The starting design is a 65-residue minibinder that lays two helices against a DUF4276 family protein from Candidatus Chloroploca.

Target sequence: MITVIVEGPGEQAIIPILARRTLAESVRIKCVNASGKANIIRRVRGFEDTLRRLHALGEQRFIILMDGDTTFEPYQSLTQEYLDMPRRATVIANELRVSVVVCWAKIETESWLIAGLAPGCTYCRLARVPAGSANTEHTPPDPKRWLKAQLRQNYTEHVQQCLATHVDLELARQRNASFATFCTHL

Starting binder: MTEEEKEKAIAKINEKYRKAAKLLIEAYEELKAEGKATPENKKFFKEAGRALINNFIAKVQEVLS

Predicted complex (target, then binder):
């Protein structure tokens, strides 16, 4: 079993689908919604306490999925707590004798969905999607807003799951290196 | 690399990027205090912050690969 700790309900909707499709196996994927970046990165009762609790229940493999977005005031992702995540992950992995990997979604997980949209696709009530960027880690700069503009319906959990089900995973890995890297840890 | 060498390299990366992030934040806060947080200046600092984080991630991934 692999447990992926995520920042919000959007990631919780899409990550289990993308991961199961990538593995093409019956490996159990569990997604834990931390309900905000602050709940992951804080030094007191942050992700380490979650890992200790889950490890006490027998879990051995963890991925901490962070977004790379700086749209929430330009410096939230520049805090000491955030920048210290790789060292903190190494420390807790050694303490518990478990696998802990920090991964980033560049710019955010919507960038991964966009990377897998073939030109002209219309599934999930998308408008006819134009030719996309060869590198979605940078373009579009506001992936969620861009993706919402391509929809003929509200951006609900059902739509997020539909997109995660239908996007082209090979194309997504080619167009978004952070997704390719995440897949190597599954 | 040994696990000890990786830990030392990560610590050096953390210190470098902590200092860079502090300088970027201070520059933005000074601009904002002067009433100059225009849409174009916000875009510049957003792009600079994103570049800094991307470089940080790349350096960490080089060590851990």
């Amino acid at each position: 079993m692999i447990t992926v700790i995520v920042e919000g309900p959007g990631e919780q909707a899409i990550i289990p689908i993308l991961a199961r499709r990538t593995l093409a196996e019956s490996v159990r994927i569990k997604c834990v919604n931390a309900s905000g970046k602050a709940n992951i990165i804080r030094r007191v009762r942050g992700f380490e306490d979650t890992l200790r609790r889950l490890h006490a229940l027998g879990e051995q493999r963890f991925i901490i999925l962070m977004d790379g977005d700086t749209t929430f005031e330009p410096y939230q992702s520049l805090t000491q707590e955030y920048l210290d995540m790789p060292r903190r992950a190494t420390v807790i992995a050694n303490e518990l004798r478990v696998s802990v990997v920090v991964c980033w979604a560049k710019i955010e997980t919507e960038s991964w969905l966009i990377a897998g949209l073939a030109p002209g696709c219309t599934y999930c009530r998308l408008a006819r999607v134009p030719a996309g960027s060869a590198n979605t880690e940078h373009t579009p700069p506001d992936p969620k807003r861009w993706l919402k503009a391509q929809l003929r319906q509200n951006y609900t959990e059902h739509v997020q799951q539909c997109l995660a089900t239908h996007v082209d995973l090979e194309l997504a890995r080619q167009r978004n290196a952070s997704f390719a890297t995440f897949c190597t840890h599954l | 690399m040994t696990e000890e060498e990786k830990e030392k390299a990560i610590a050096k990366i953390n210190e470098k990027y902590r200092k860079a992030a502090k300088l970027l934040i201070e520059a933005y806060e000074e601009l904002k205090a002067e009433g100059k947080a225009t849409p174009e200046n916000k875009k510049f600092f957003k792009e600079a912050g994103r570049a800094l984080i991307n470089n940080f991630i790349a350096k960490v991934q080089e060590v851990l690969s």

Binder helix 1 runs along the target from T90 to Y75. On helix 2, binder F56, I57 and V60 cover a largely nonpolar patch formed by target L83, P86, W104 and K106. All structures and binding outcomes here are computed, with no experimental measurements behind them.

## Variant 1: F56T and I57Q

Binder F56 rests against target L83 and P86, and binder I57 against target W104 and K106. With both made polar, predicted binding is greatly reduced from the starting design, which remains the reference, the best design so far. The variant cannot be placed reliably on the target. Lost hydrophobic contact is a likely cause, though the two substitutions cannot be separated.

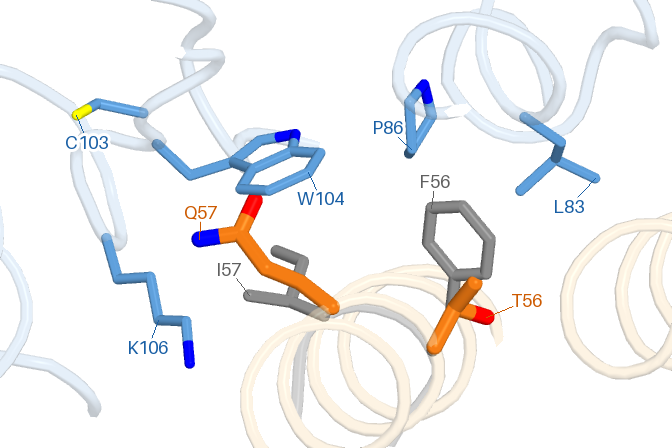
F56T and I57Q laid onto the starting pose, with old side chains gray, new ones orange, and target L83, P86, W104 and K106 blue. Only one of the repeated predictions is pictured each time, with dashes for its possible hydrogen bonds; the discussion ignores those that don't recur across predictions.

## Variant 2: L64Q

Binder L64, near the end of helix 2, has no consistent target contact. Glutamine here is computed to be highly favorable. It hydrogen-bonds to the backbone of target strand residue V102, which a leucine side chain cannot do, and probably anchors this end of the helix. Binder I10, N14 and Q61 also gain contacts, and L64Q is carried forward.

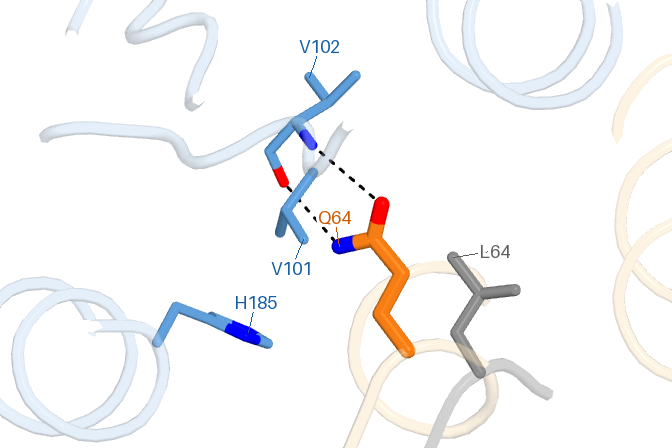
L64Q beside target V101, V102 and H185.

## Variant 3: E29T

Binder E29, on helix 1, initially touched target Y75 but has no stable partner in the current reference. Threonine is expected to hurt. It finds no partner either, while binder Y28 loses its contacts with target F72 and E73. The cost may be indirect, since threonine suits helices less well than glutamate.

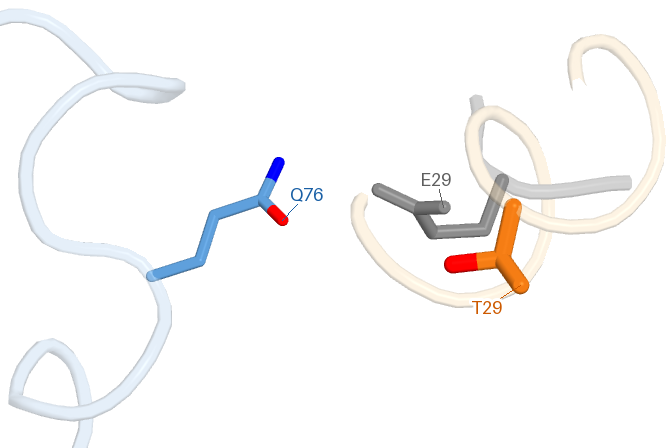
E29T with target Q76.

## Variant 4: N14S

On helix 1, binder N14 hydrogen-bonds to target D84 and R87. Predicted binding is improved with serine, and this variant becomes the reference. S14 keeps a bond to D84 and adds one to the backbone of target L83, while binder A11, Y17 and R18 gain contacts. The smaller side chain may let the helix settle closer.

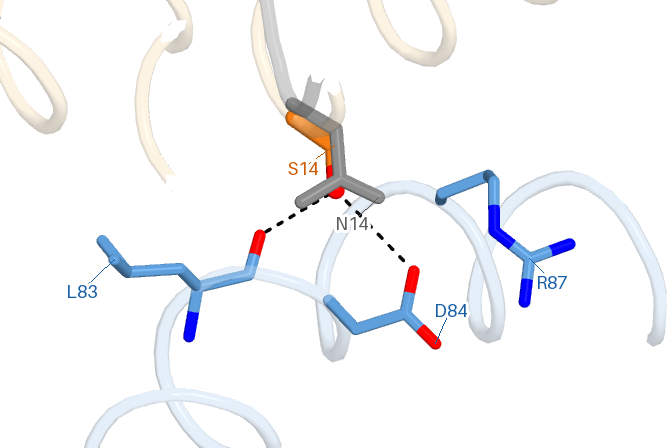
N14S among target L83, D84 and R87.

## Variant 5: I10E and K22L

In helix 1, binder I10 lies against target P86, R87 and T90, while binder K22 only grazes target Q80. The pair of substitutions is computed to be unfavorable. L22 makes fuller contact with Q80, but E10 retains only P86, and binder A11 loses R87. Putting a charge in place of isoleucine's nonpolar surface plausibly costs more than L22 returns, though neither is tested alone.

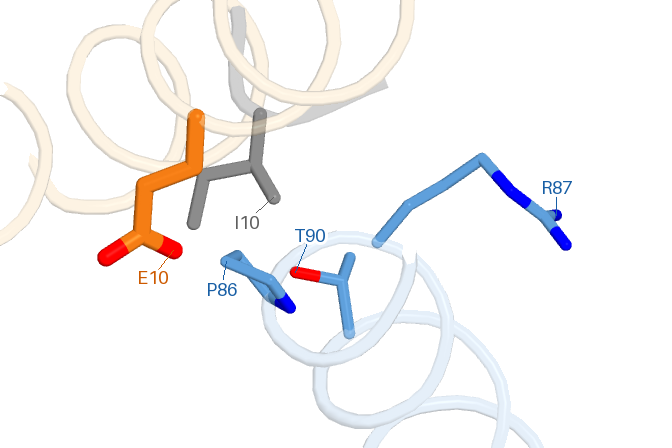
I10E near target P86, R87 and T90.

## Variant 6: A11E and L52M

Binder A11 on helix 1 touches target R87, and binder L52 on helix 2 brushes target L83. Changing both reduces predicted binding. E11 still touches R87 but forms no salt bridge, M52 has no lasting contact, and binder I10, Y17 and Q61 each lose a partner. A nearby opposite charge does not guarantee pairing, and either substitution might disturb the fit.

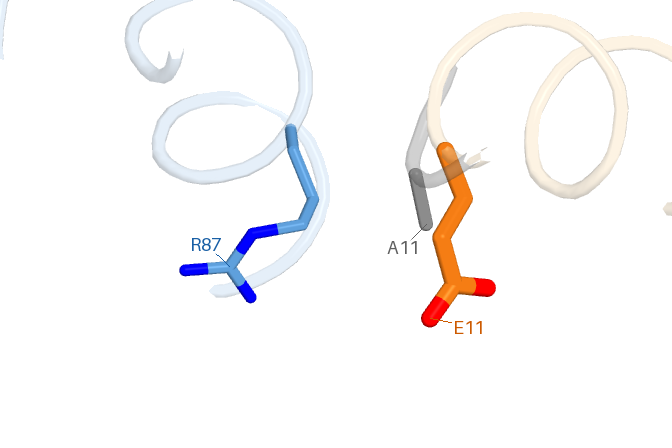
A11E next to target R87.

## Variant 7: R18I and F56Y

Binder R18, on helix 1, hydrogen-bonds to target Q80 and forms a salt bridge with D84, but sits near the target's positive R43 and R87. Binder F56 contacts target L83 and P86. Together the substitutions are expected to hurt badly. I18 stays against target Q80, L83 and D84 without arginine's polar bonds, Y56 bonds to the L83 backbone, and binder I10 and A11 lose contacts. This variant alone cannot apportion the damage.

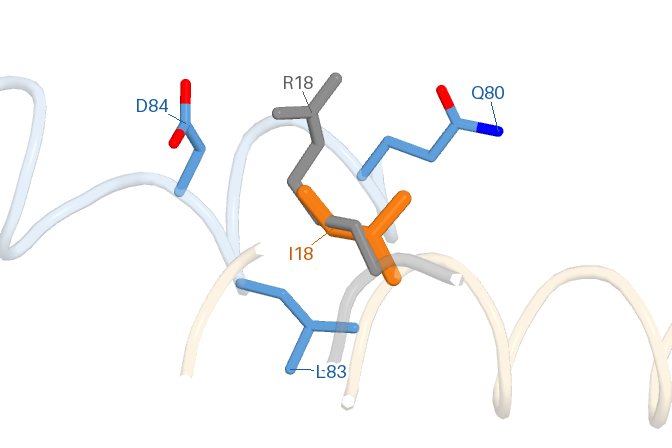
R18I with target Q80, L83 and D84.

## Variant 8: E7A and R18M

Binder E7, early in helix 1, touches target T90 and hydrogen-bonds to N94, while binder R18 pairs with target D84 close to R43 and R87. This combination is computed to be favorable, and both substitutions join the reference. A7 still touches T90. M18 lies along target Q80, L83 and D84 and keeps the backbone hydrogen bond to Q80.

Relief of charge repulsion may outweigh the lost salt bridge. Isoleucine also removed the charge, but flexible, unbranched methionine may fit better. Each came with a second substitution, so this remains an inference.

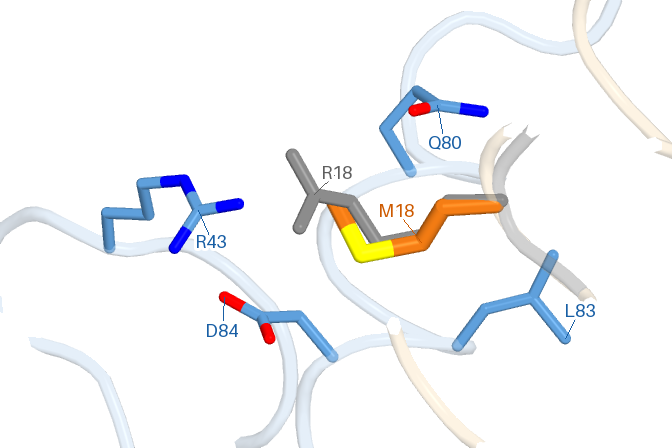
R18M among target R43, Q80, L83 and D84.

## Variant 9: S14W

Binder S14 hydrogen-bonds to the backbone of target L83. Tryptophan sharply reduces predicted binding. It bonds to target D84 and touches R87, but the L83 bond disappears, as do binder A11's contact with R87 and M18's bond to target Q80. The bulky ring probably holds the helix away, consistent with serine outperforming asparagine.

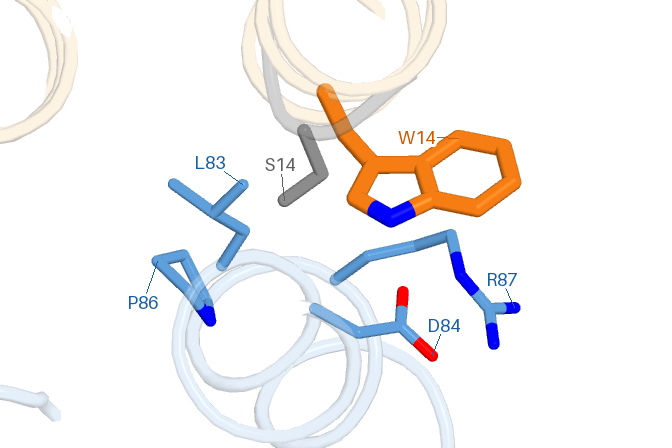
S14W beside target L83, D84, P86 and R87.

## Variant 10: R50E

Binder R50, on helix 2, forms a salt bridge with target D69. Reversing its charge leaves predicted binding essentially unchanged, and the reference keeps arginine. E50 rests against target T70 and T71 instead, so the bridge is either worth little or offset by these contacts.

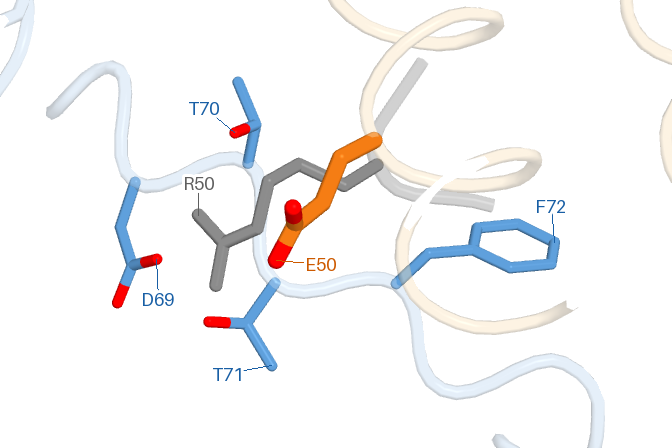
R50E by target loop residues D69, T70, T71 and F72.

## Variant 11: R50L

Leucine now replaces the same binder arginine, the partner of target D69. The computed effect is about neutral, and the substitution is not kept. L50 only skims target T70 and F72. With so little replacing it, the salt bridge seems dispensable, perhaps because it is exposed to water.

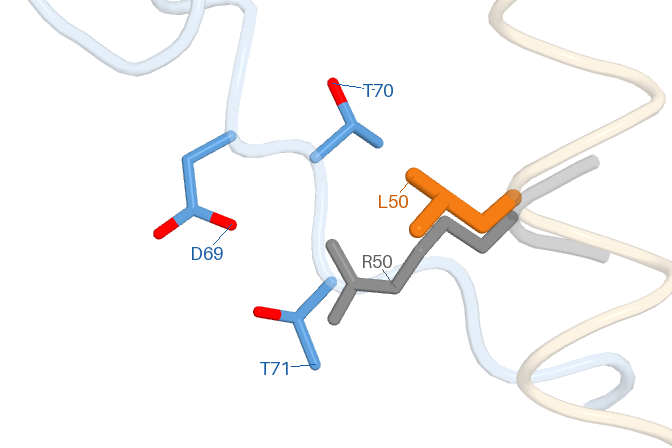
R50L by target D69, T70 and T71.

## Variant 12: I10Y

Binder I10 sits against target P86 and T90 in the reference. Tyrosine is computed to be unfavorable. Y10 touches P86 and R87, and the binder shifts, gaining contacts with target L78 and E73 while binder M18 loses target D84 and binder I53 loses target Y82. The larger ring apparently does not fit the existing pose.

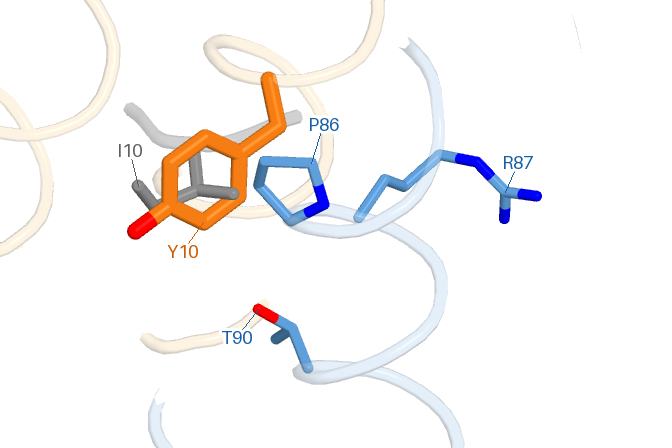
I10Y near target P86, R87 and T90.

## Variant 13: F56Y

Binder F56 now nestles against target L83, P86 and W104. Tyrosine on its own is expected to hurt. Y56 keeps all those partners and adds a hydrogen bond to the L83 backbone, so the contacts do not explain the loss. Burying a hydroxyl may cost more than the bond repays, which could also have contributed in variant 7.

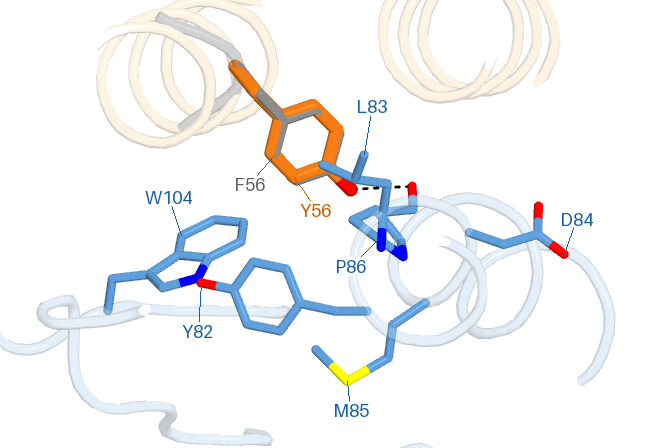
F56Y with target Y82, L83, P86 and W104.

## Variant 14: Y28D and I53L

Binder Y28 on helix 1 has no persistent contact in this reference, and binder I53 on helix 2 touches target Y82. Predicted binding is about the same with both replaced, so the reference stands. D28 makes no stable contact either. L53 keeps Y82 and reaches target F72, while binder L24 loses F72. Both positions look tolerant, although opposing effects could cancel.

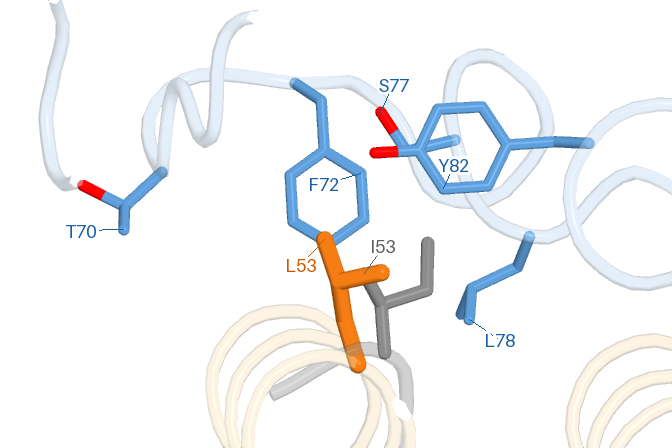
I53L among target T70, F72, S77, L78 and Y82.

## Variant 15: F56L

Leucine replaces the binder ring that spans target L83, P86 and W104. The result is computed to be strongly unfavorable. L56 reaches only L83, and new polar contacts from binder S14 and K46 do not compensate. Hydrophobicity alone seems insufficient here without the ring's breadth.

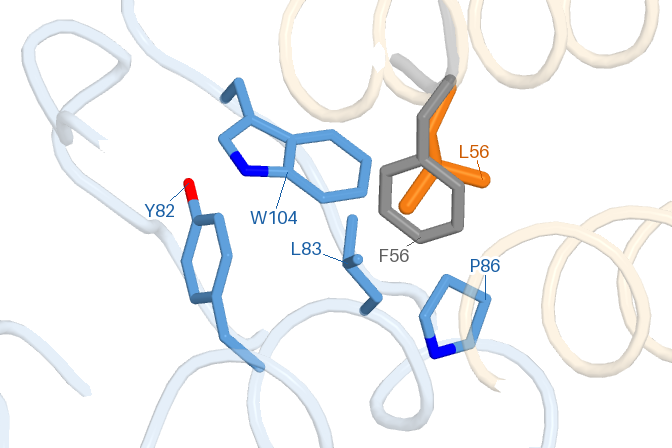
F56L with target Y82, L83, P86 and W104.

## The best design and what the target wants

The best design is variant 8, which carries E7A, N14S, R18M and L64Q. Its interface is modelled with confidence, and its predicted binding is greatly improved over the start.

Final binder: MTEEEKAKAIAKISEKYMKAAKLLIEAYEELKAEGKATPENKKFFKEAGRALINNFIAKVQEVQS

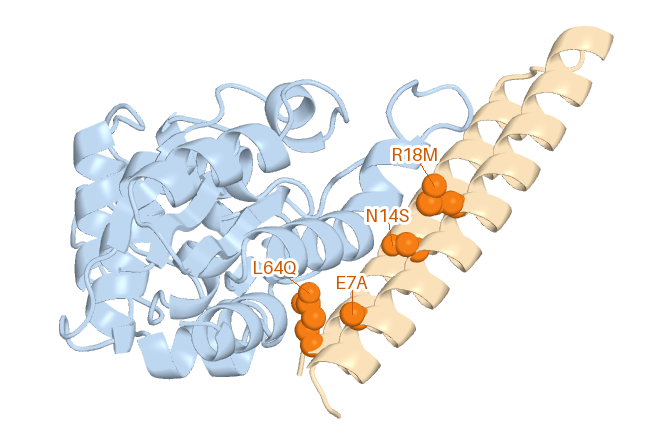
The final complex, with the target pale blue, the binder pale orange and the substituted side chains as orange spheres.

The predictions favor a nonpolar core of binder F56, I57 and V60 over target L83, P86 and W104, with phenylalanine at 56 preferred to tyrosine and especially to leucine. Beside that core, they favor glutamine at binder 64 and a small serine at 14, both hydrogen-bonding to the target backbone. Isoleucine suits binder position 10, and methionine at 18 is favored together with alanine at 7.

Binder position 50 tolerates quite different side chains, and 28 and 53 may also have some freedom. The predictions argue against bulky rings at binder 10 or 14, threonine at 29 and polar replacements in the core. Glutamate at 10 or 11 also looks unhelpful despite the nearby target R87, though that evidence comes only from paired substitutions.